The starting design is an 88-residue helical minibinder set against a ricin B lectin domain-containing protein from Steccherinum ochraceum. Its first and third helices lie across a site made mostly of loops.

Target sequence: MTTQTGIIPTGTYVLTNVGASNIAALLDGNDGTPVTGEVNEQTNKGKWIVERLSNNNYTFKNFEYPSRYANVGNRPGTGVNVQGKPGPTQYVVQETRETGKYTIKPVDADPIWGLPDTHTGTPVELRTSFGDKSNWWVFTK

Starting binder: NNASLENLSPEEREKELAERAEFDKIFDVIKAKFKEVMASDGKMSFDDAEKEMLKIIKNASPHDQKFLKLELVQWRKLYEKKMRELAQ

Predicted complex (target, then binder):
């Protein structure tokens, strides 16, 4: 088996959680609204403008609410929610041992985006297990 | 979407799926050991559990061992954080 080599190009994507099957969505444009796991209804709320920066880090801007970025604040750590905020957090997007499946990690912290359960409305939060499929995401245009 | 599997022959795809299943089994076993250590509130040694987990990890392919060892690095950080909190 080869090492991970997948690079997500800049584009607009739906982010589907491998373990939960829910997608990451922002349900309103208010400051600090949590990004949540939702059923994919093919709405713009579940679409993300994913930009690969010149430093190879990523930002995630909501397609429906383009003034809102996925942001984990100044003290990212295990259990912190991903929220819609005016400014971005920068992320490392890394392919897992399974090609086509990715983790999303804040540049300055170890834990990664994940869903702790399969319920709609559950906030996406930072979680620690890299091998847990509930912390893996598929990027689909 | 199984784009990574599309470029494989049927035989290669079957082998890859078997390796993924084996990875999942190994991951579940070591995760259960880690949960037991964390629930012990310091009564079980992470160092001793890590030695056991590394023996189990050796059953994975060399590629998959890399990812399983990354788990141990993160789990040690969680363990050390919990031990600091218990010592307060």
């Amino acid at each position: 088996m080869t090492t991970q080599t997948g690079i997500i190009p800049t584009g607009t994507y739906v982010l589907t959680n491998v373990g939960a099957s829910n997608i990451a969505a922002l349900l309103d444009g208010n400051d600090g609204t949590p990004v949540t796991g939702e059923v994919n209804e093919q709405t713009n709320k579940g679409k993300w403008i994913v930009e690969r920066l010149s430093n190879n880090n990523y930002t995630f801007k909501n397609f429906e609410y383009p003034s809102r970025y996925a942001n984990v604040g100044n003290r990212p750590g295990t259990g912190v929610n991903v929220q819609g905020k005016p400014g971005p957090t920068q992320y490392v997007v890394q392919e897992t041992r399974e090609t086509g499946k990715y983790t999303i990690k804040p540049v300055d912290a170890d834990p990664i985006w994940g869903l702790p359960d399969t319920h709609t409305g559950t906030p996406v939060e930072l979680r620690t297990s890299f091998g847990d499929k509930s912390n893996w995401w598929v990027f689909t245009k | 979407n199984n784009a990574s599997l599309e470029n494989l022959s049927p035989e290669e795809r079957e082998k890859e799926l078997a390796e993924r299943a084996e990875f999942d089994k190994i991951f579940d076993v070591i995760k259960a050991k880690f949960k037991e250590v964390m629930a012990s509130d310091g009564k079980m040694s992470f160092d001793d559990a890590e030695k056991e987990m590394l023996k189990i990890i050796k059953n994975a392919s060399p590629h998959d061992q890399k990812f399983l060892k990354l788990e141990l690095v993160q789990w040690r950080k969680l363990y050390e954080k919990k031990m600091r909190e218990l010592a307060q």

The binder's Glu16, Phe23, Asp64 and Phe67 surround the target's Arg97, while its Phe27, Lys31, Glu71 and Gln74 meet the target loop from Phe130 to Asp132. All structures here, and every gain or loss, are computed rather than measured.

## Design 1: positions 20 and 63

Arg20Tyr + His63Trp is computed to be strongly unfavorable, leaving no reliable binding pose. In helix 1, Arg20 forms a salt bridge with the target's Glu98, despite the positive Arg97 and Lys101 nearby. His63, in helix 3, only grazes the target's Arg97. Lost charge pairing or added bulk could be responsible, so the starting design remains the current lead.

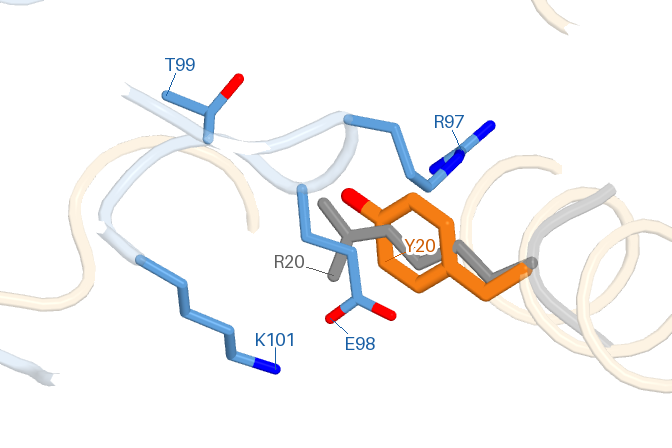
Arg20Tyr overlaid on the lead's pose near target Arg97, Glu98 and Lys101, with the old side chain gray, the new one orange and target residues blue. Throughout, dashed lines are the polar contacts of just the one model drawn; the text follows the consensus of the predictions, so the two can differ.

## Design 2: position 70

Leu70Ile is predicted to be highly deleterious. Leu70, in helix 3, has no consistent target contact, so the contacts don't explain why the pose becomes uncertain. Isoleucine branches closer to the backbone, which might disturb local packing in this setting.

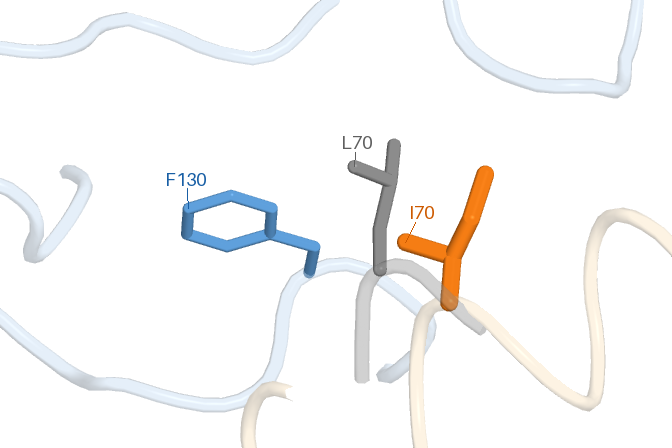
Leu70Ile beside target Phe130.

## Design 3: position 16

With Glu16Arg, the design is expected to be a much weaker binder, with no dependable placement. Glu16 reaches from helix 1 to form a salt bridge with the target's Arg97. Reversing its charge probably turns that attraction into repulsion.

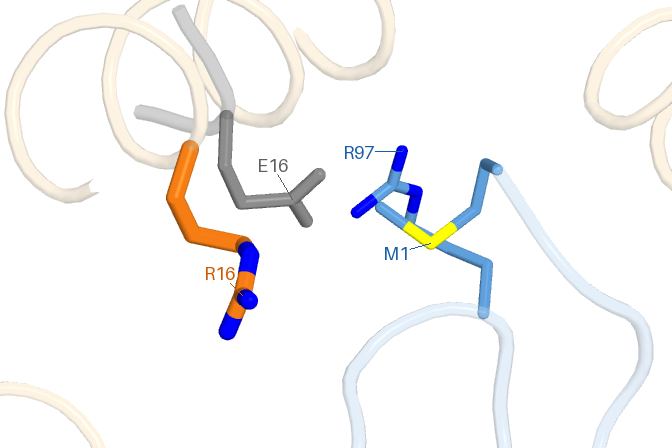
Glu16Arg near target Arg97, overlaid on the lead's pose.

## Design 4: positions 67 and 74

The predicted effect of Phe67Tyr + Gln74Lys is strongly negative, and the binder's position is unresolved. Along helix 3, Phe67 rests against the target's Thr96 and Arg97, and Gln74 against its Asp110 and Phe130. A lysine near an aspartate looks attractive on paper, but either it or the added hydroxyl may fit poorly.

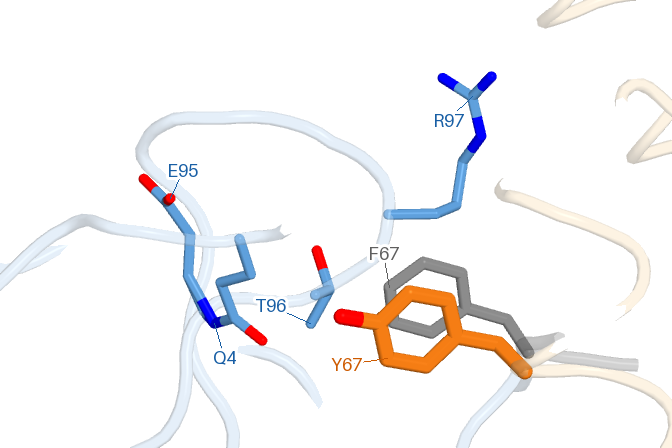
Phe67Tyr near target Thr96 and Arg97, overlaid on the lead's pose.

## Design 5: position 71

Glu71Arg is computed to be very unfavorable. From helix 3, Glu71 hydrogen-bonds to the backbone of the target's Phe130 and Gly131. A carboxylate can accept bonds from backbone NH groups, whereas arginine is a bulky donor, which may be why no convincing complex emerges.

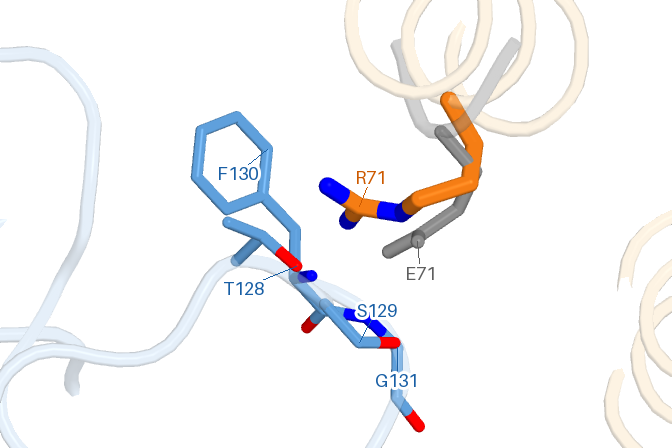
Glu71Arg near target Phe130 and Gly131, overlaid on the lead's pose.

## Design 6: positions 20 and 31

For Arg20Tyr + Lys31Arg, the predicted effect is sharply negative, with no trustworthy pose. Lys31, in helix 1, pairs with the target's Asp132, and arginine keeps that charge. Suspicion therefore falls on losing Arg20's bridge to the target's Glu98, though neither swap is isolated.

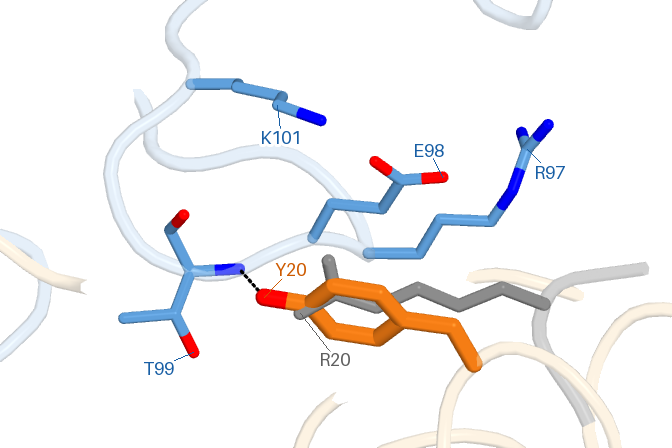
Arg20Tyr near target Arg97, Glu98 and Lys101.

## Design 7: positions 20, 67 and 77

Arg20Asn + Phe67Met + Lys77Ser is expected to give a far weaker binder. It removes the charges that pair with the target's Glu98 and Asp110, the latter supplied by Lys77 in helix 3, plus the ring against the target's Thr96 and Arg97. Any of these losses could account for the ill-defined docking.

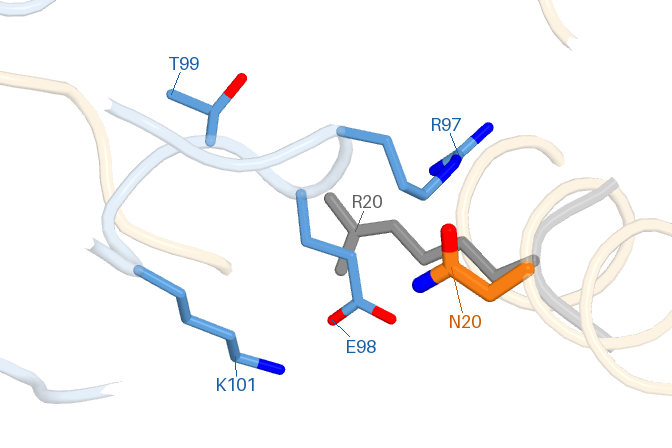
Arg20Asn near target Glu98, overlaid on the lead's pose.

## Design 8: position 24

Asp24Tyr is predicted to be severely deleterious, and the model cannot place the binder reliably. Asp24, in helix 1, bridges to the target's Lys133 while sitting close to its negative Glu98. That pairing seems to be worth more than relief from the like charge, although tyrosine may also be too large.

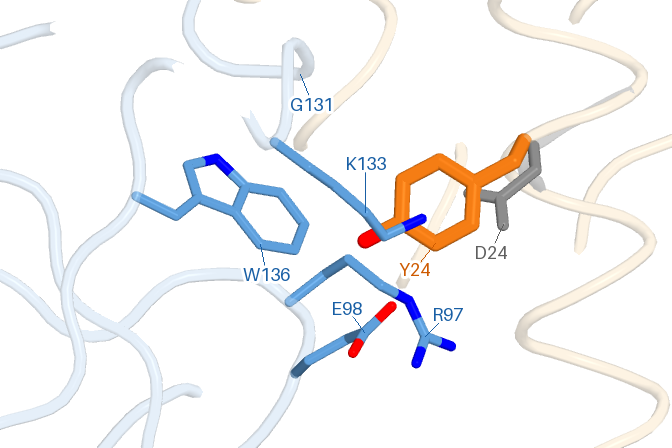
Asp24Tyr near target Glu98 and Lys133, overlaid on the lead's pose.

## Design 9: positions 20, 56 and 73

Arg20Ile + Ile56Leu + Val73Lys is computed to be heavily unfavorable, again without a credible pose. Neither Ile56 in helix 2 nor Val73 in helix 3 touches the target consistently. The lost bridge to the target's Glu98 is the obvious suspect, but effects on the binder's own fold are possible.

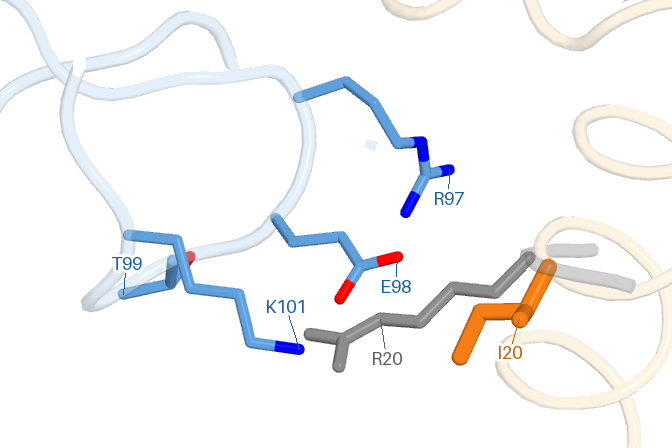
Arg20Ile near target Glu98, overlaid on the lead's pose.

## Design 10: positions 4, 71 and 74

Ser4Glu + Glu71Arg + Gln74Glu has a large negative predicted effect and leaves the docking uncertain. Glu71Arg is already damaging alone, so little can be concluded about its companions. One adds charge to a binder loop touching the target's Thr99, and the other puts an acid where Gln74 meets the target's Asp110.

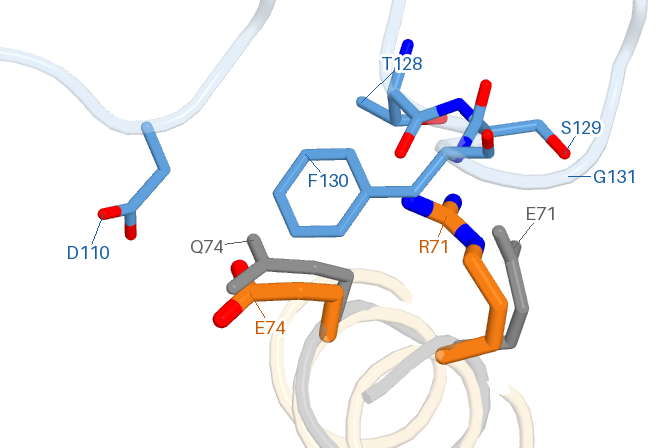
Glu71Arg + Gln74Glu near target Asp110, Phe130 and Gly131, overlaid on the lead's pose.

## Design 11: positions 23 and 27

Phe23Tyr + Phe27Tyr is predicted to be beneficial and becomes the current lead. Both helix 1 rings keep their packing, Tyr23 against the target's Arg97 and Tyr27 against its Gly131 and Asp132. Tyr27 also hydrogen-bonds to that aspartate's side chain and backbone, and the binder's Arg20 now leans on the target's Arg97. The new hydrogen bonding is a plausible source of the gain, though the swaps are not separated.

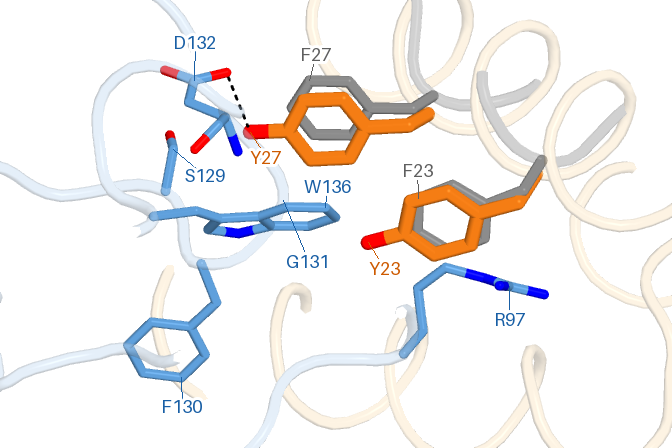
Phe23Tyr + Phe27Tyr near target Arg97, Gly131 and Asp132.

## Design 12: positions 24 and 27

Asp24Thr + Tyr27Trp is expected to be a much weaker binder than the current lead, with no settled pose. Threonine cannot form a salt bridge with the target's Lys133. Tryptophan stays aromatic but is larger and lacks the hydroxyl suited to the target's Asp132, so either swap could matter.

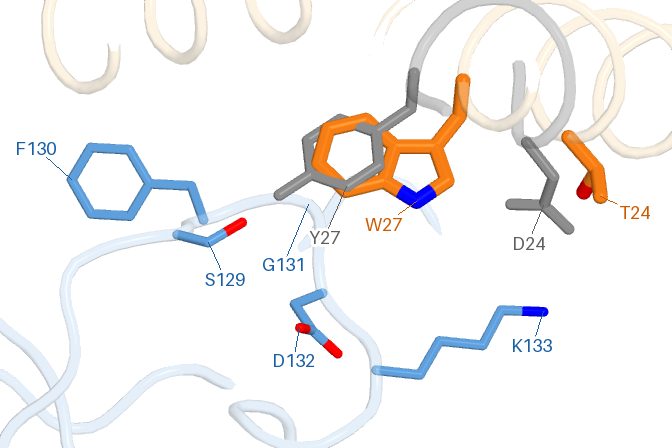
Asp24Thr + Tyr27Trp near target Asp132 and Lys133.

## Design 13: positions 16, 23 and 70

The predicted effect of Glu16Arg + Tyr23Leu + Leu70Ile is strongly negative, and the binding mode is unclear. The charge reversal faces the target's Arg97, while leucine replaces a ring lying against the same residue. Since the other two swaps each harmed the starting design, Tyr23Leu cannot be judged separately.

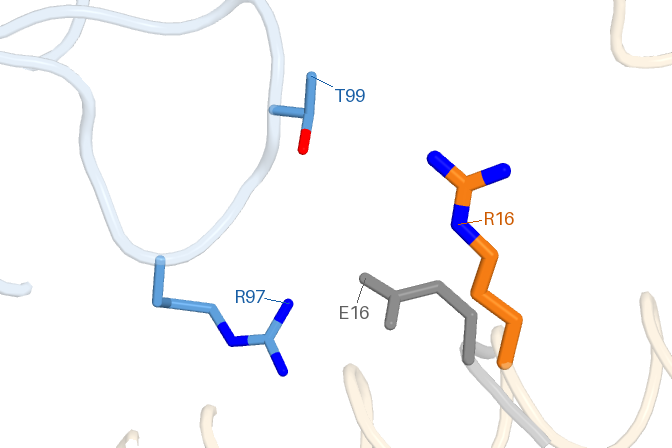
Glu16Arg near target Arg97, overlaid on the lead's pose.

## Design 14: positions 20, 64 and 67

Arg20Trp + Asp64Glu + Phe67Lys is predicted to be very deleterious, with no firm placement. All three original residues contact the target's Arg97, Asp64 through a salt bridge from helix 3. The swaps lengthen that acid, bring a positive charge close by and remove the partner of the target's Glu98, any of which might hurt.

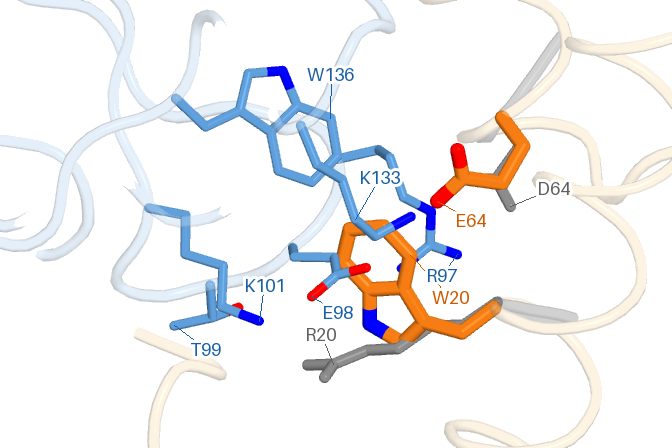
Arg20Trp + Asp64Glu near target Arg97 and Glu98, overlaid on the lead's pose.

## Design 15: position 27

Tyr27Lys is computed to be strongly unfavorable and yields no reliable complex. Lysine could in principle pair with the target's Asp132, but a flexible chain seems a poor substitute for a ring that covers the target's Gly131 while hydrogen-bonding next door.

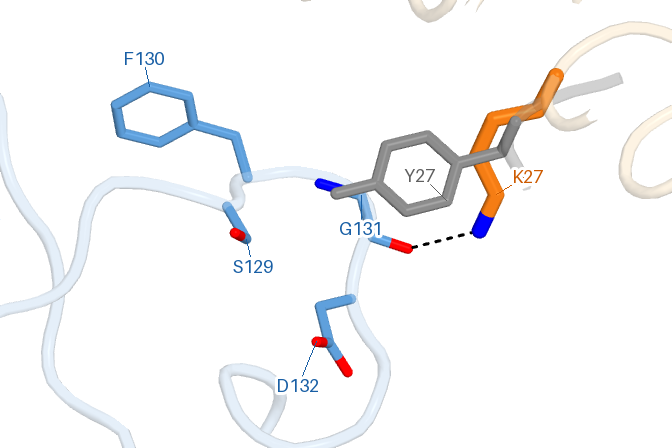
Tyr27Lys near target Gly131 and Asp132.

## Design 16: position 71

With Glu71Asp, the design is expected to be a much stronger binder, and it takes over as the current lead. Like glutamate, Asp71 touches the target's Ser129 and Phe130 and hydrogen-bonds to the backbone of Phe130 and Gly131. Elsewhere, the binder's Leu70 gains contact with Phe130, and Asp64 packs against the target's Arg97 as His63 loses that contact. The shorter acid may let helix 3 sit more snugly while keeping the same bonds.

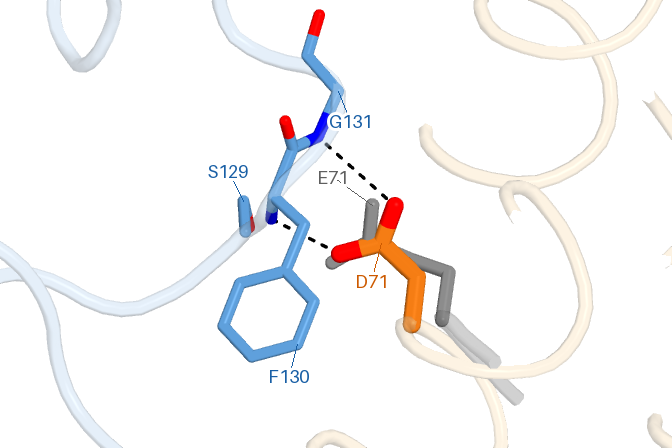
Glu71Asp near target Ser129, Phe130 and Gly131.

## Design 17: positions 27, 64 and 67

Tyr27Phe + Asp64Asn + Phe67Tyr is predicted to be highly deleterious, leaving the pose in doubt. Each swap is conservative in shape. Together, however, they remove the hydroxyl serving the target's Asp132, neutralize a partner of its Arg97 and add polarity beside its Thr96. Their separate costs are unknown.

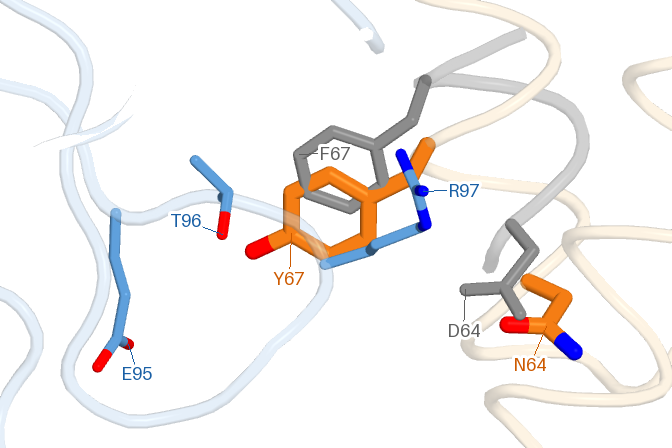
Asp64Asn + Phe67Tyr near target Thr96 and Arg97.

## Design 18: positions 19, 70 and 78

The predicted effect of Glu19Asp + Leu70Ile + Leu78His is positive, and all three swaps enter the current lead. His78, in helix 3, keeps leucine's contact with the target's Thr128 and also reaches its Thr78, perhaps because a polar ring suits these threonines. Ile70 still meets the target's Phe130, and Asp19 in helix 1 still only brushes its Arg97.

The binder's Lys77 adds packing against the target's Asp110, and His63 regains contact with Arg97 while Arg20 stops packing there. No swap can take sole credit, but the effect of Leu70Ile, so damaging in the starting design, appears to depend on its surroundings.

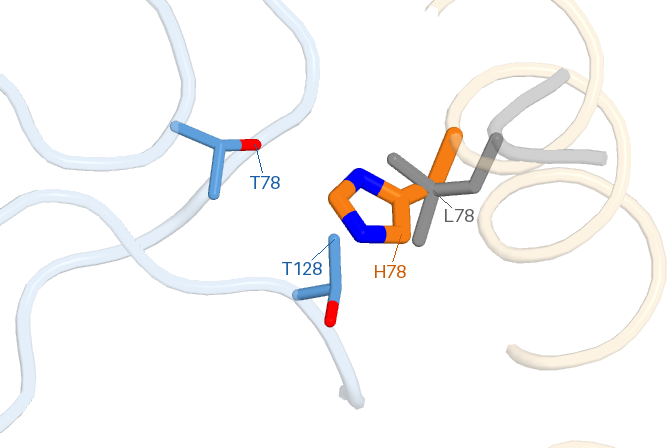
Leu78His near target Thr78 and Thr128.

## Design 19: position 64

Asp64Gln is computed to be unfavorable and is not kept. Where Asp64 packs and pairs with the target's Arg97, neutral Gln64 makes no lasting contact. That arginine bridges to the binder's Asp24 instead and loses Glu16 and His63, while Tyr27 loses packing against the target's Asp132. Asp64 therefore seems to help organize the wider interface.

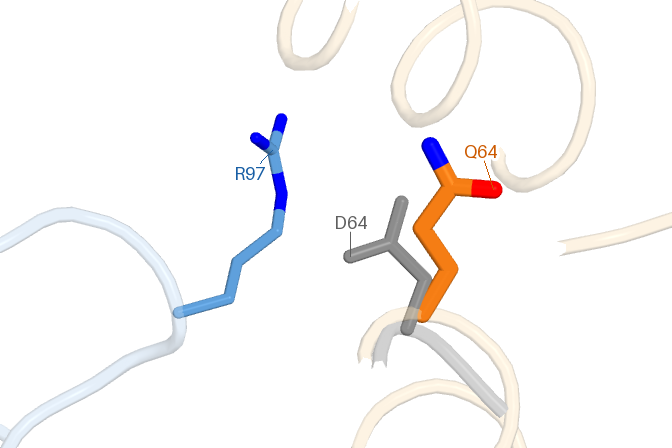
Asp64Gln near target Arg97.

## What this target wants

Design 18 is the best overall, with a confidently modelled interface and a large predicted gain over the start. It carries Glu19Asp + Phe23Tyr + Phe27Tyr + Leu70Ile + Glu71Asp + Leu78His.

Final binder: NNASLENLSPEEREKELADRAEYDKIYDVIKAKFKEVMASDGKMSFDDAEKEMLKIIKNASPHDQKFLKIDLVQWRKHYEKKMRELAQ

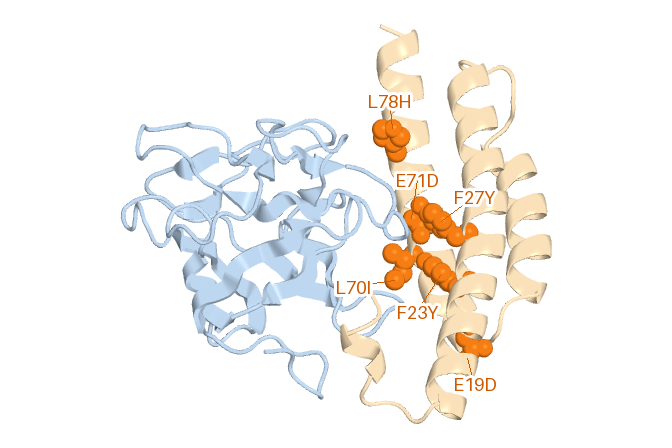
The final complex, with the target pale blue, the binder pale orange and side chains that differ from the start as orange spheres.

The predictions favor surrounding the target's Arg97 with acids at binder positions 16 and 64 and aromatic rings at 23 and 67. Along the target's Ser129 to Asp132 loop, they favor a short acid at 71 for backbone hydrogen bonds and tyrosine at 27 for both packing and polar contact. The binder's Ile70 adds hydrophobic contact there, Trp75 hydrogen-bonds to Ser129, and His78 meets the nearby threonines.

The best model also retains the binder's Arg20, Asp24, Lys31 and Lys77, paired respectively with the target's Glu98, Lys133, Asp132 and Asp110, though only position 24 is changed on its own. The predictions most clearly disfavor arginine at 16 or 71, lysine at 27, tyrosine at 24 and a neutral glutamine at 64.